Student: The target is a bacterial BLUF domain-containing protein: MYTLTYESTAVGKPSVEDMEHLMEKARANNAVYGITGCLVYYNGGFIQIIEGEKDDILTLFERIKLDPRHTDVHLFSDNNITERTFNGWGMPYFVSNENTTSRFEIEQFKNNISLLSDLSEKTNTTVLLFWRRIKLLLNNPAEEVYI

The starting minibinder is: MKELKKFLKKVFKVLKKYLSKKKRKKAKKVIKSYGKIAEKRGQLKNFIKMYAPVIKKLIKKSK

Structure prediction before any mutation:
């Protein structure tokens, strides 16, 4: 099996409905190919890890790079693995709603992602870097929504 | 509300095996607080899916 993790910049300001539709479609496609992983969206940034059969992972990543819903796709780790970390498709995400997202709610989101990171096994370099990049994203003082 | 409470009960039972009493108390507070926010925002399904893979892995390891 193979795994990779990348980061990217969202195009526009996805709504909650946009993110739910995206994830419903991704779960369906990934189930067909036996792909598992985790996608985090926060403050205009995507960070994703995927795991599965190598040819399927590489094919999916080529399609991800062409997806018009994001830009600046940067692969920062990939490697062979012997066991999955994400035995189901998870999607931690946070959508900034300009009128409803309080500082308290942002802090609770950050606290939960940090807890998920602490509970996750880091059995390979790619999983380690995935959670490390998420912590960097969450600690940046970027309150602005990308356009 | 029933769905969130059912899920939290399941999660906290698993955490009892993996975390010290102090760490478990902190984790329960963090998970419960965000779970209520997610429910209010109509994102409870996503919240449950955030934790499900991690919890399933922990259960498998403890076997």
């Amino acid at each position: 099996m193979y795994t990779l993790t990348y980061e990217s910049t969202a195009v526009g300001k996805p709504s909650v409905e946009d993110m739910e539709h995206l994830m419903e479609k991704a779960r369906a496609n990934n189930a067909v190919y036996g792909i598992t992983g985790c996608l985090v969206y926060y403050n205009g940034g995507f960070i994703q890890i995927i795991e599965g059969e190598k040819d399927d992972i590489l094919t999916l990543f080529e399609r991800i790079k062409l997806d018009p819903r994001h830009t600046d796709v940067h692969l920062f780790s990939d490697n062979n693995i012997t066991e999955r970390t994400f035995n189901g498709w998870g999607m931690p995400y946070f959508v900034s709603n300009e009128n409803t997202t309080s500082r308290f709610e942002i802090e609770q989101f950050k606290n939960n992602i940090s807890l998920l990171s602490d509970l996750s096994e880091k059995t390979n370099t790619t999983v380690l870097l995935f959670w490390r990049r998420i912590k960097l994203l969450l600690n940046n003082p970027a309150e602005e929504v990308y356009i | 509300m029933k769905e969130l409470k059912k899920f939290l009960k399941k999660v906290f039972k698993v955490l009892k095996k993996y975390l010290s009493k102090k760490k478990r108390k902190k984790a329960k507070k963090v998970i419960k607080s965000y779970g209520k926010i997610a429910e209010k925002r109509g994102q409870l399904k996503n919240f449950i899916k955030m934790y499900a893979p991690v919890i399933k892995k922990l259960i498998k390891k403890s076997k």

Tutor: All structures and binding effects here are predictions, not experimental findings.

Student: How does Y51N/V54A/K57N rate: helpful, harmful or neutral?

Tutor: Helpful, by prediction. Binder N51 keeps the tyrosine's hydrogen bond to target N112 but sheds its packing on L115 and L116. Binder A54 only grazes target L119, and position 57 loses its hydrogen bond to the target's R84 backbone. Smaller side chains may let helix 3 settle better, since contacts appear elsewhere with target F94 and V16. This candidate becomes the incumbent, the base for further mutations until something beats it.

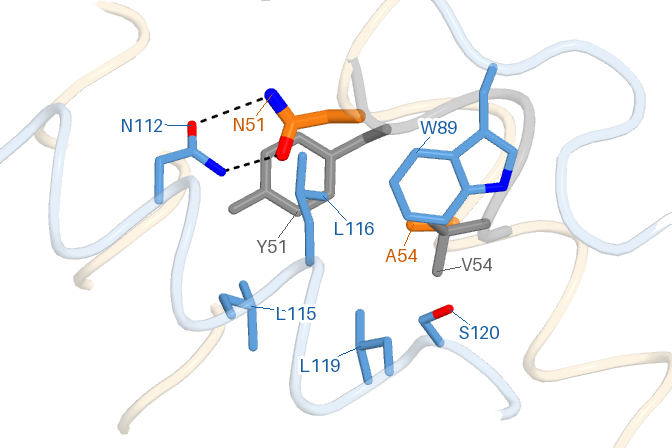
Y51N/V54A near target N112, L116 and L119, with old side chains gray, new ones orange and target residues blue. Throughout, dashed lines are the polar contacts of just the one model drawn; the text counts only contacts that most of the models share.

Student: Is V30S/N46D/N51Y/A54I a stronger or weaker binder than the incumbent?

Tutor: Much weaker, as modelled. Binder S30 trades packing on target N111, N112 and L115 for hydrogen bonds, and binder D46 loses target M23. Bulk at 51 and 54 restores contact with the target's leucines, apparently without compensating.

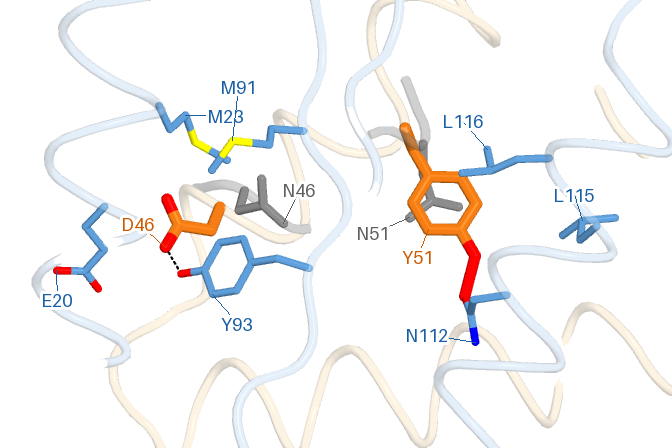
N46D/N51Y with target M23, Y93, N112 and L115.

Student: Is S33N/N46E/F47Y/K49L predicted to strengthen or weaken binding?

Tutor: To weaken it. Binder E46 gains a salt bridge with target R27, and binder L49 rests against target W89 and P92. Losing position 33's hydrogen bond to target Q108 and position 46's contact with target M23 may outweigh that.

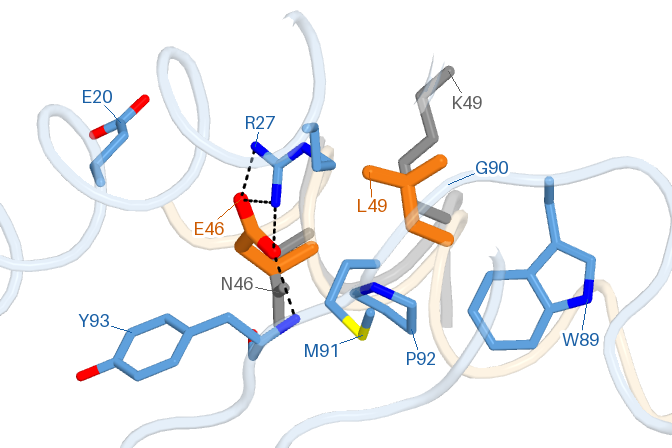
N46E/K49L with target R27, W89, P92 and Y93.

Student: Tighter or looser after I37T/R41H/G42I/A54G?

Tutor: Far looser, by prediction, with no reliable placement. In the incumbent, I37 lies against target F104, E105 and Q108, while R41 forms a salt bridge to that glutamate. Threonine offers less nonpolar surface and histidine is mostly uncharged, though changing the loop glycine could also matter.

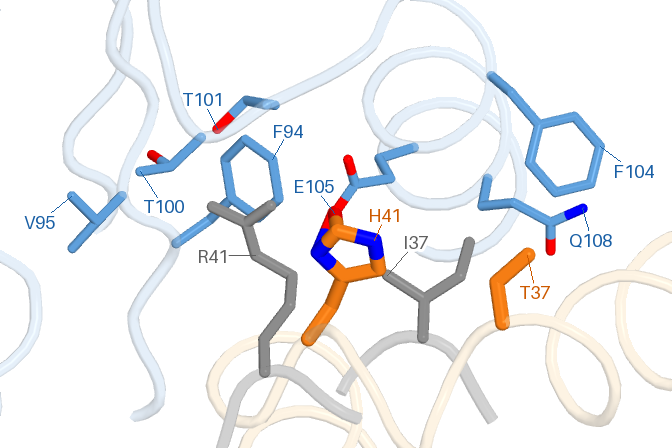
I37T/R41H with target F104, E105 and Q108.

Student: Does Y34S/I37H/R41N/F47N help, hurt or do neither?

Tutor: It hurts predicted binding badly, leaving the complex uncertain. Binder Y34 normally nestles among target F94, Q108, F109 and N112. Serine probably cannot fill that space, and the binder gives up I37 and R41 too.

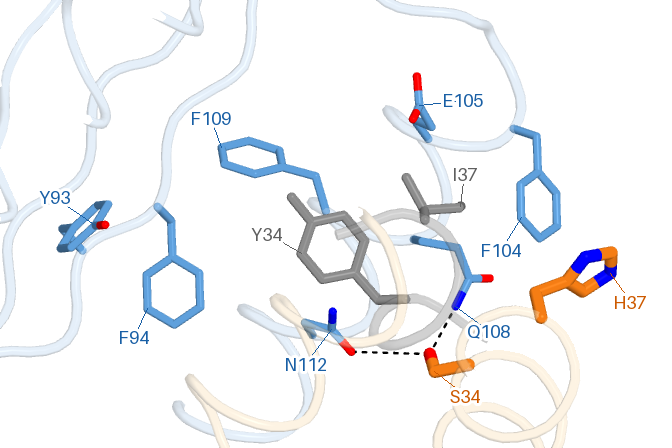
Y34S/I37H with target F94, F104, Q108 and F109.

Student: Is A27T/Y34R/N57R/K61Q stronger or weaker than the incumbent?

Tutor: Far weaker in the prediction, which finds no convincing arrangement. Arginine at 34 would bring charge beside two target phenylalanines, and threonine at 27 might crowd target L115, but neither is tested alone.

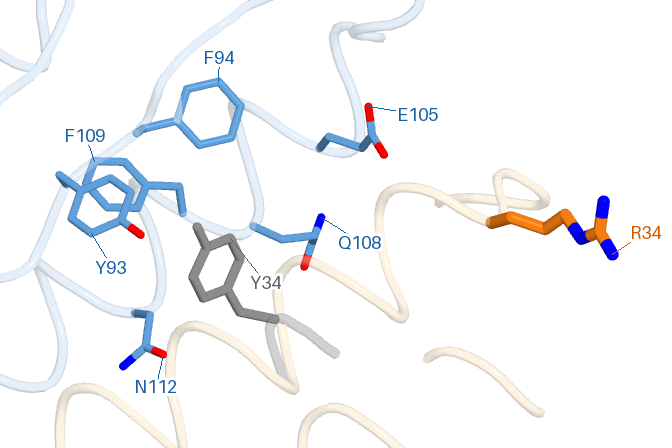
Y34R overlaid on the incumbent's pose, near target F94 and F109.

Student: Should V30I/S33K/A54V/K63Q strengthen or weaken binding?

Tutor: It is predicted to weaken it greatly, and the binder shifts. Position 30 moves from target N111, N112 and L115 to D118 and L119, while binder Y34 loses both phenylalanines. Position 33 exchanges its hydrogen bond to target Q108 for a salt bridge with D118, perhaps drawing helix 2 out of place.

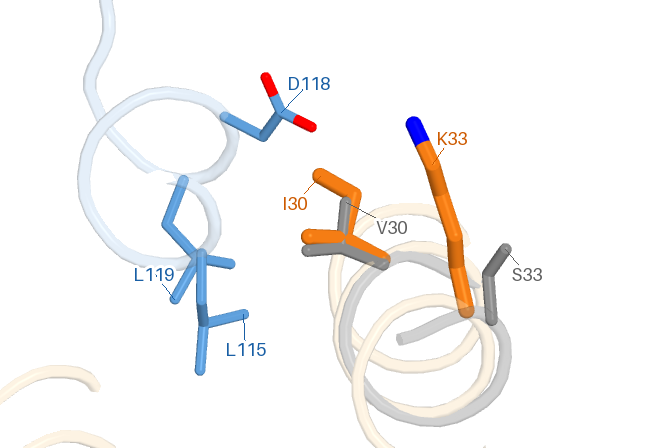
V30I/S33K near target D118 and L119, with the old binder overlaid on the new pose.

Student: Tighter or looser with R41N/F47M/K49Q?

Tutor: Much looser, as computed, and no dependable pose emerges. Binder R41 reaches both target E105 and the V95 backbone. A short, neutral asparagine is unlikely to do both, although the other mutations may contribute.

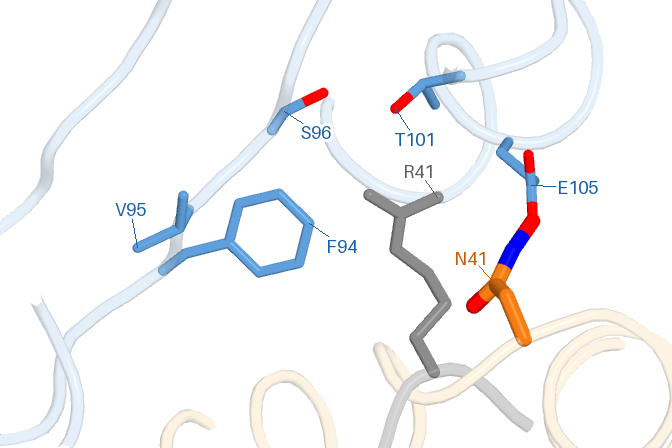
R41N with target V95 and E105.

Student: How would you rate N51L/N57V?

Tutor: It hurts predicted binding greatly. Position 57 just brushes target T85 either way, but leucine at 51 loses the hydrogen bond to target N112 and scarcely reaches L116. That missing polar contact seems the likelier cause.

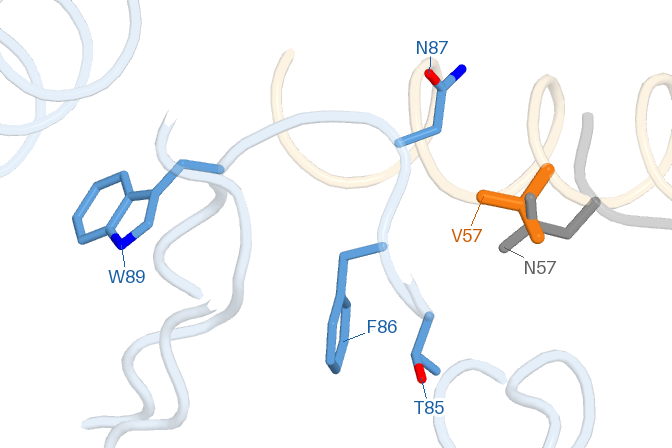
N57V with target T85 and N87.

Student: Is V30I/P53I/K61R a stronger or weaker binder?

Tutor: Neither; it is modelled about level with the incumbent, which stays. Binder I30 keeps valine's partners, I53 settles onto target G88 and W89, and binder R61 hydrogen-bonds to the target backbone at D118 and L119. The contacts don't explain why nothing improves.

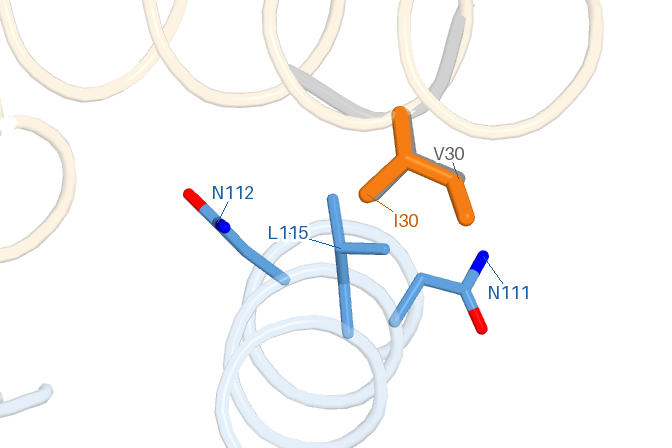
V30I with target N111, N112 and L115.

Student: Is K49Y/P53Y/A54Q/K61Y expected to strengthen or weaken binding?

Tutor: It is expected to weaken it sharply. The tyrosines find target R27, G88 and T85, and binder Q54 meets target L116, but binder R41 loses its salt bridge with target E105. Added bulk on helix 3 may disturb helix 2's fit.

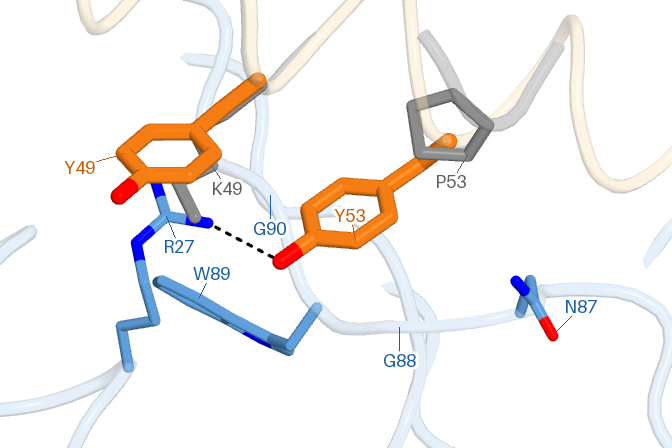
K49Y/P53Y with target R27 and G88.

Student: Tighter or looser after A27Q/R41M/K60Q?

Tutor: Far looser by prediction, without a trustworthy pose. Methionine is long but lacks arginine's charge for target E105, and glutamine may not fit where binder A27 meets target L115. Binder K60 has no steady contact to lose.

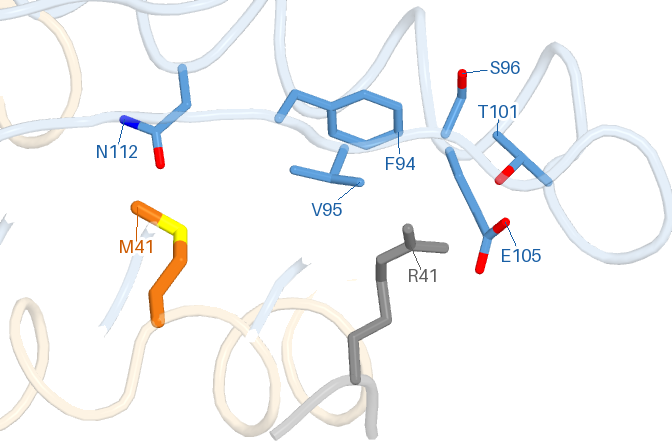
R41M overlaid on the incumbent's pose, near target V95 and E105.

Student: Is K49A/K61D helpful, harmful or neutral?

Tutor: Neutral, as modelled, so neither mutation is kept. Alanine at 49 removes a positive charge beside target R27 and touches M23, while aspartate at 61 puts a negative charge beside target E121. The two effects may cancel.

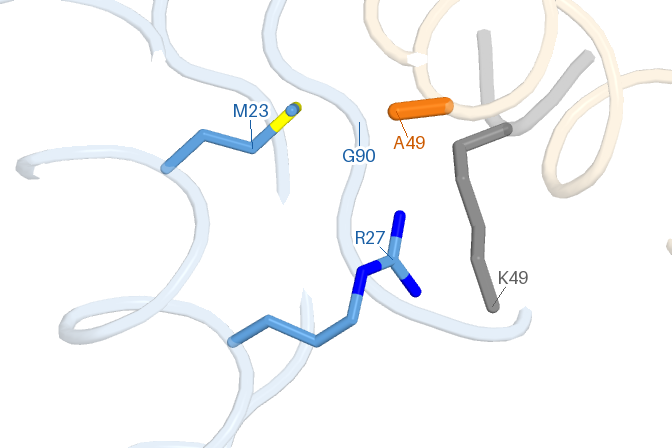
K49A with target M23 and R27.

Student: Is Q43M/K49I stronger or weaker than the incumbent?

Tutor: Stronger in the prediction, making this candidate the new incumbent. Position 43 moves from target V16 onto Y93, whose ring suits methionine. Binder I49 lies against target M23 and R27 without lysine's like charge. Either mutation, or both, could be responsible.

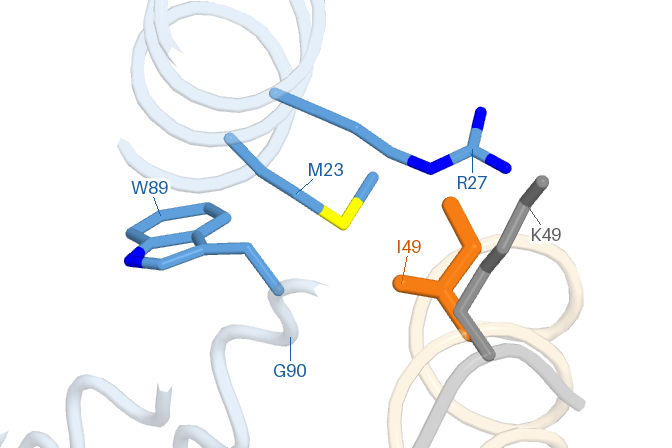
K49I with target M23 and R27.

Student: Should Y34Q/I37V/N46I/F47Q strengthen or weaken binding?

Tutor: It is predicted to weaken it severely, leaving no clear placement. Helix 2 gives up the ring against target F109 and some bulk against F104. Isoleucine at 46 also lacks a polar side chain where asparagine hydrogen-bonds to the target's M91 backbone.

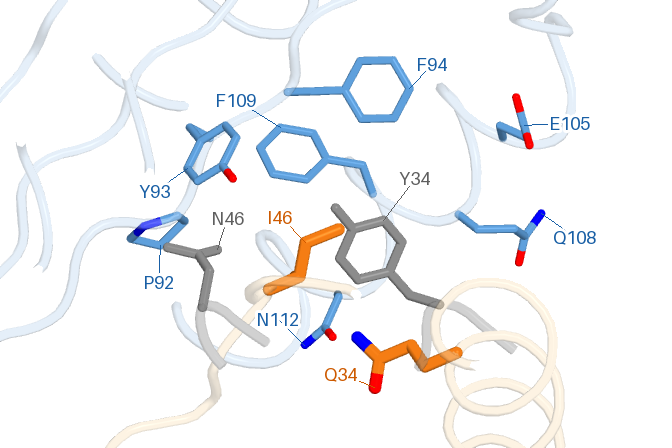
Y34Q/N46I overlaid on the incumbent's pose, near target Y93 and F109.

Student: Tighter or looser with K45M/N51P?

Tutor: Much looser, as computed, with the pose unresolved. Methionine cannot keep binder K45's salt bridge to target E24. Proline lacks the amide that bonds to target N112, and probably distorts helix 3.

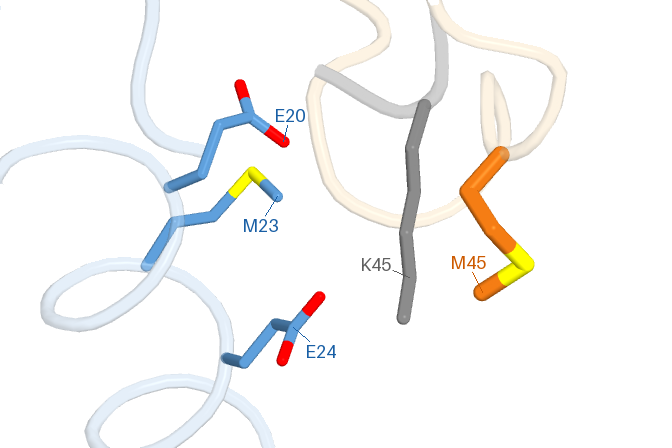
K45M overlaid on the incumbent's pose, near target M23 and E24.

Student: How does V30I/N46S/P53I/K61R rate?

Tutor: It helps predicted binding, and all four mutations are kept. Binder I30 and S46 preserve their predecessors' contacts, including the hydrogen bond from 46 to the target's M91 backbone. Binder I53 adds packing on target G88 and W89, while position 61 trades a salt bridge with target E121 for hydrogen bonds to the D118 and L119 backbone. Binder M50 now reaches target C38 and G90.

The smaller serine may permit a closer fit, since the other three mutations together are neutral on the earlier incumbent. However, that design also lacks M43 and I49, so serine cannot take sole credit.

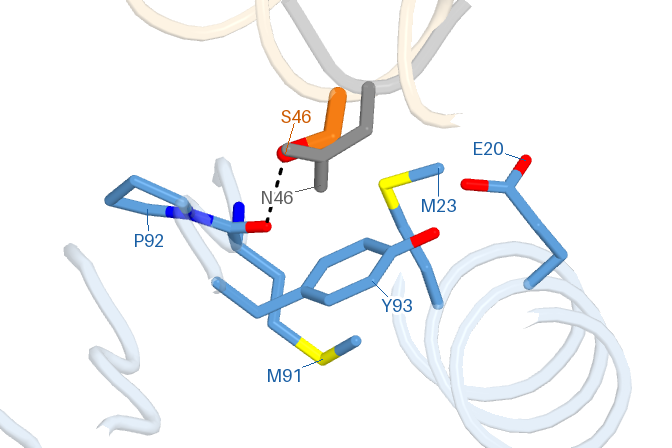
N46S with target M23, M91 and Y93.

Student: Which design comes out best overall?

Tutor: That candidate, predicted to bind far better than the start, carries V30I/Q43M/N46S/K49I/Y51N/P53I/V54A/K57N/K61R: MKELKKFLKKVFKVLKKYLSKKKRKKAKKIIKSYGKIAEKRGMLKSFIIMNAIAIKNLIKRSK

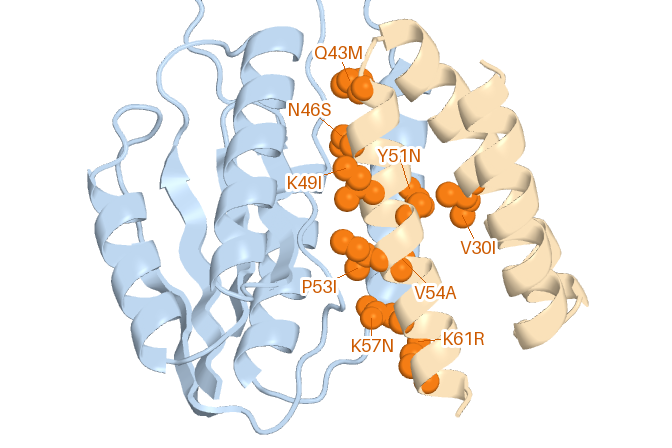
The final complex, with the target pale blue, the binder pale orange and side chains that differ from the start as orange spheres.

Student: What does this target want from a binder?

Tutor: On binder helix 2, the predictions favor nonpolar residues at 27, 30 and 31 against target L115, tyrosine at 34 beside target F94 and F109, and isoleucine at 37 against target F104. They also favor serine at 33 for target Q108 and arginine at 41 for target E105.

On helix 3, they favor hydrophobic side chains at 43, 49, 50 and 53, covering target Y93, R27, P92 and W89 respectively. Compact polar residues at 46 and 51 bond to target M91 and N112, alanine suits 54, and arginine at 61 reaches the target backbone.

They disfavor replacing binder Y34 or R41, adding bulk at 51 or 54, and placing proline at 51. Because every candidate combines mutations, these preferences remain inferences, but extra contacts seem a poor trade for disturbing helix 2.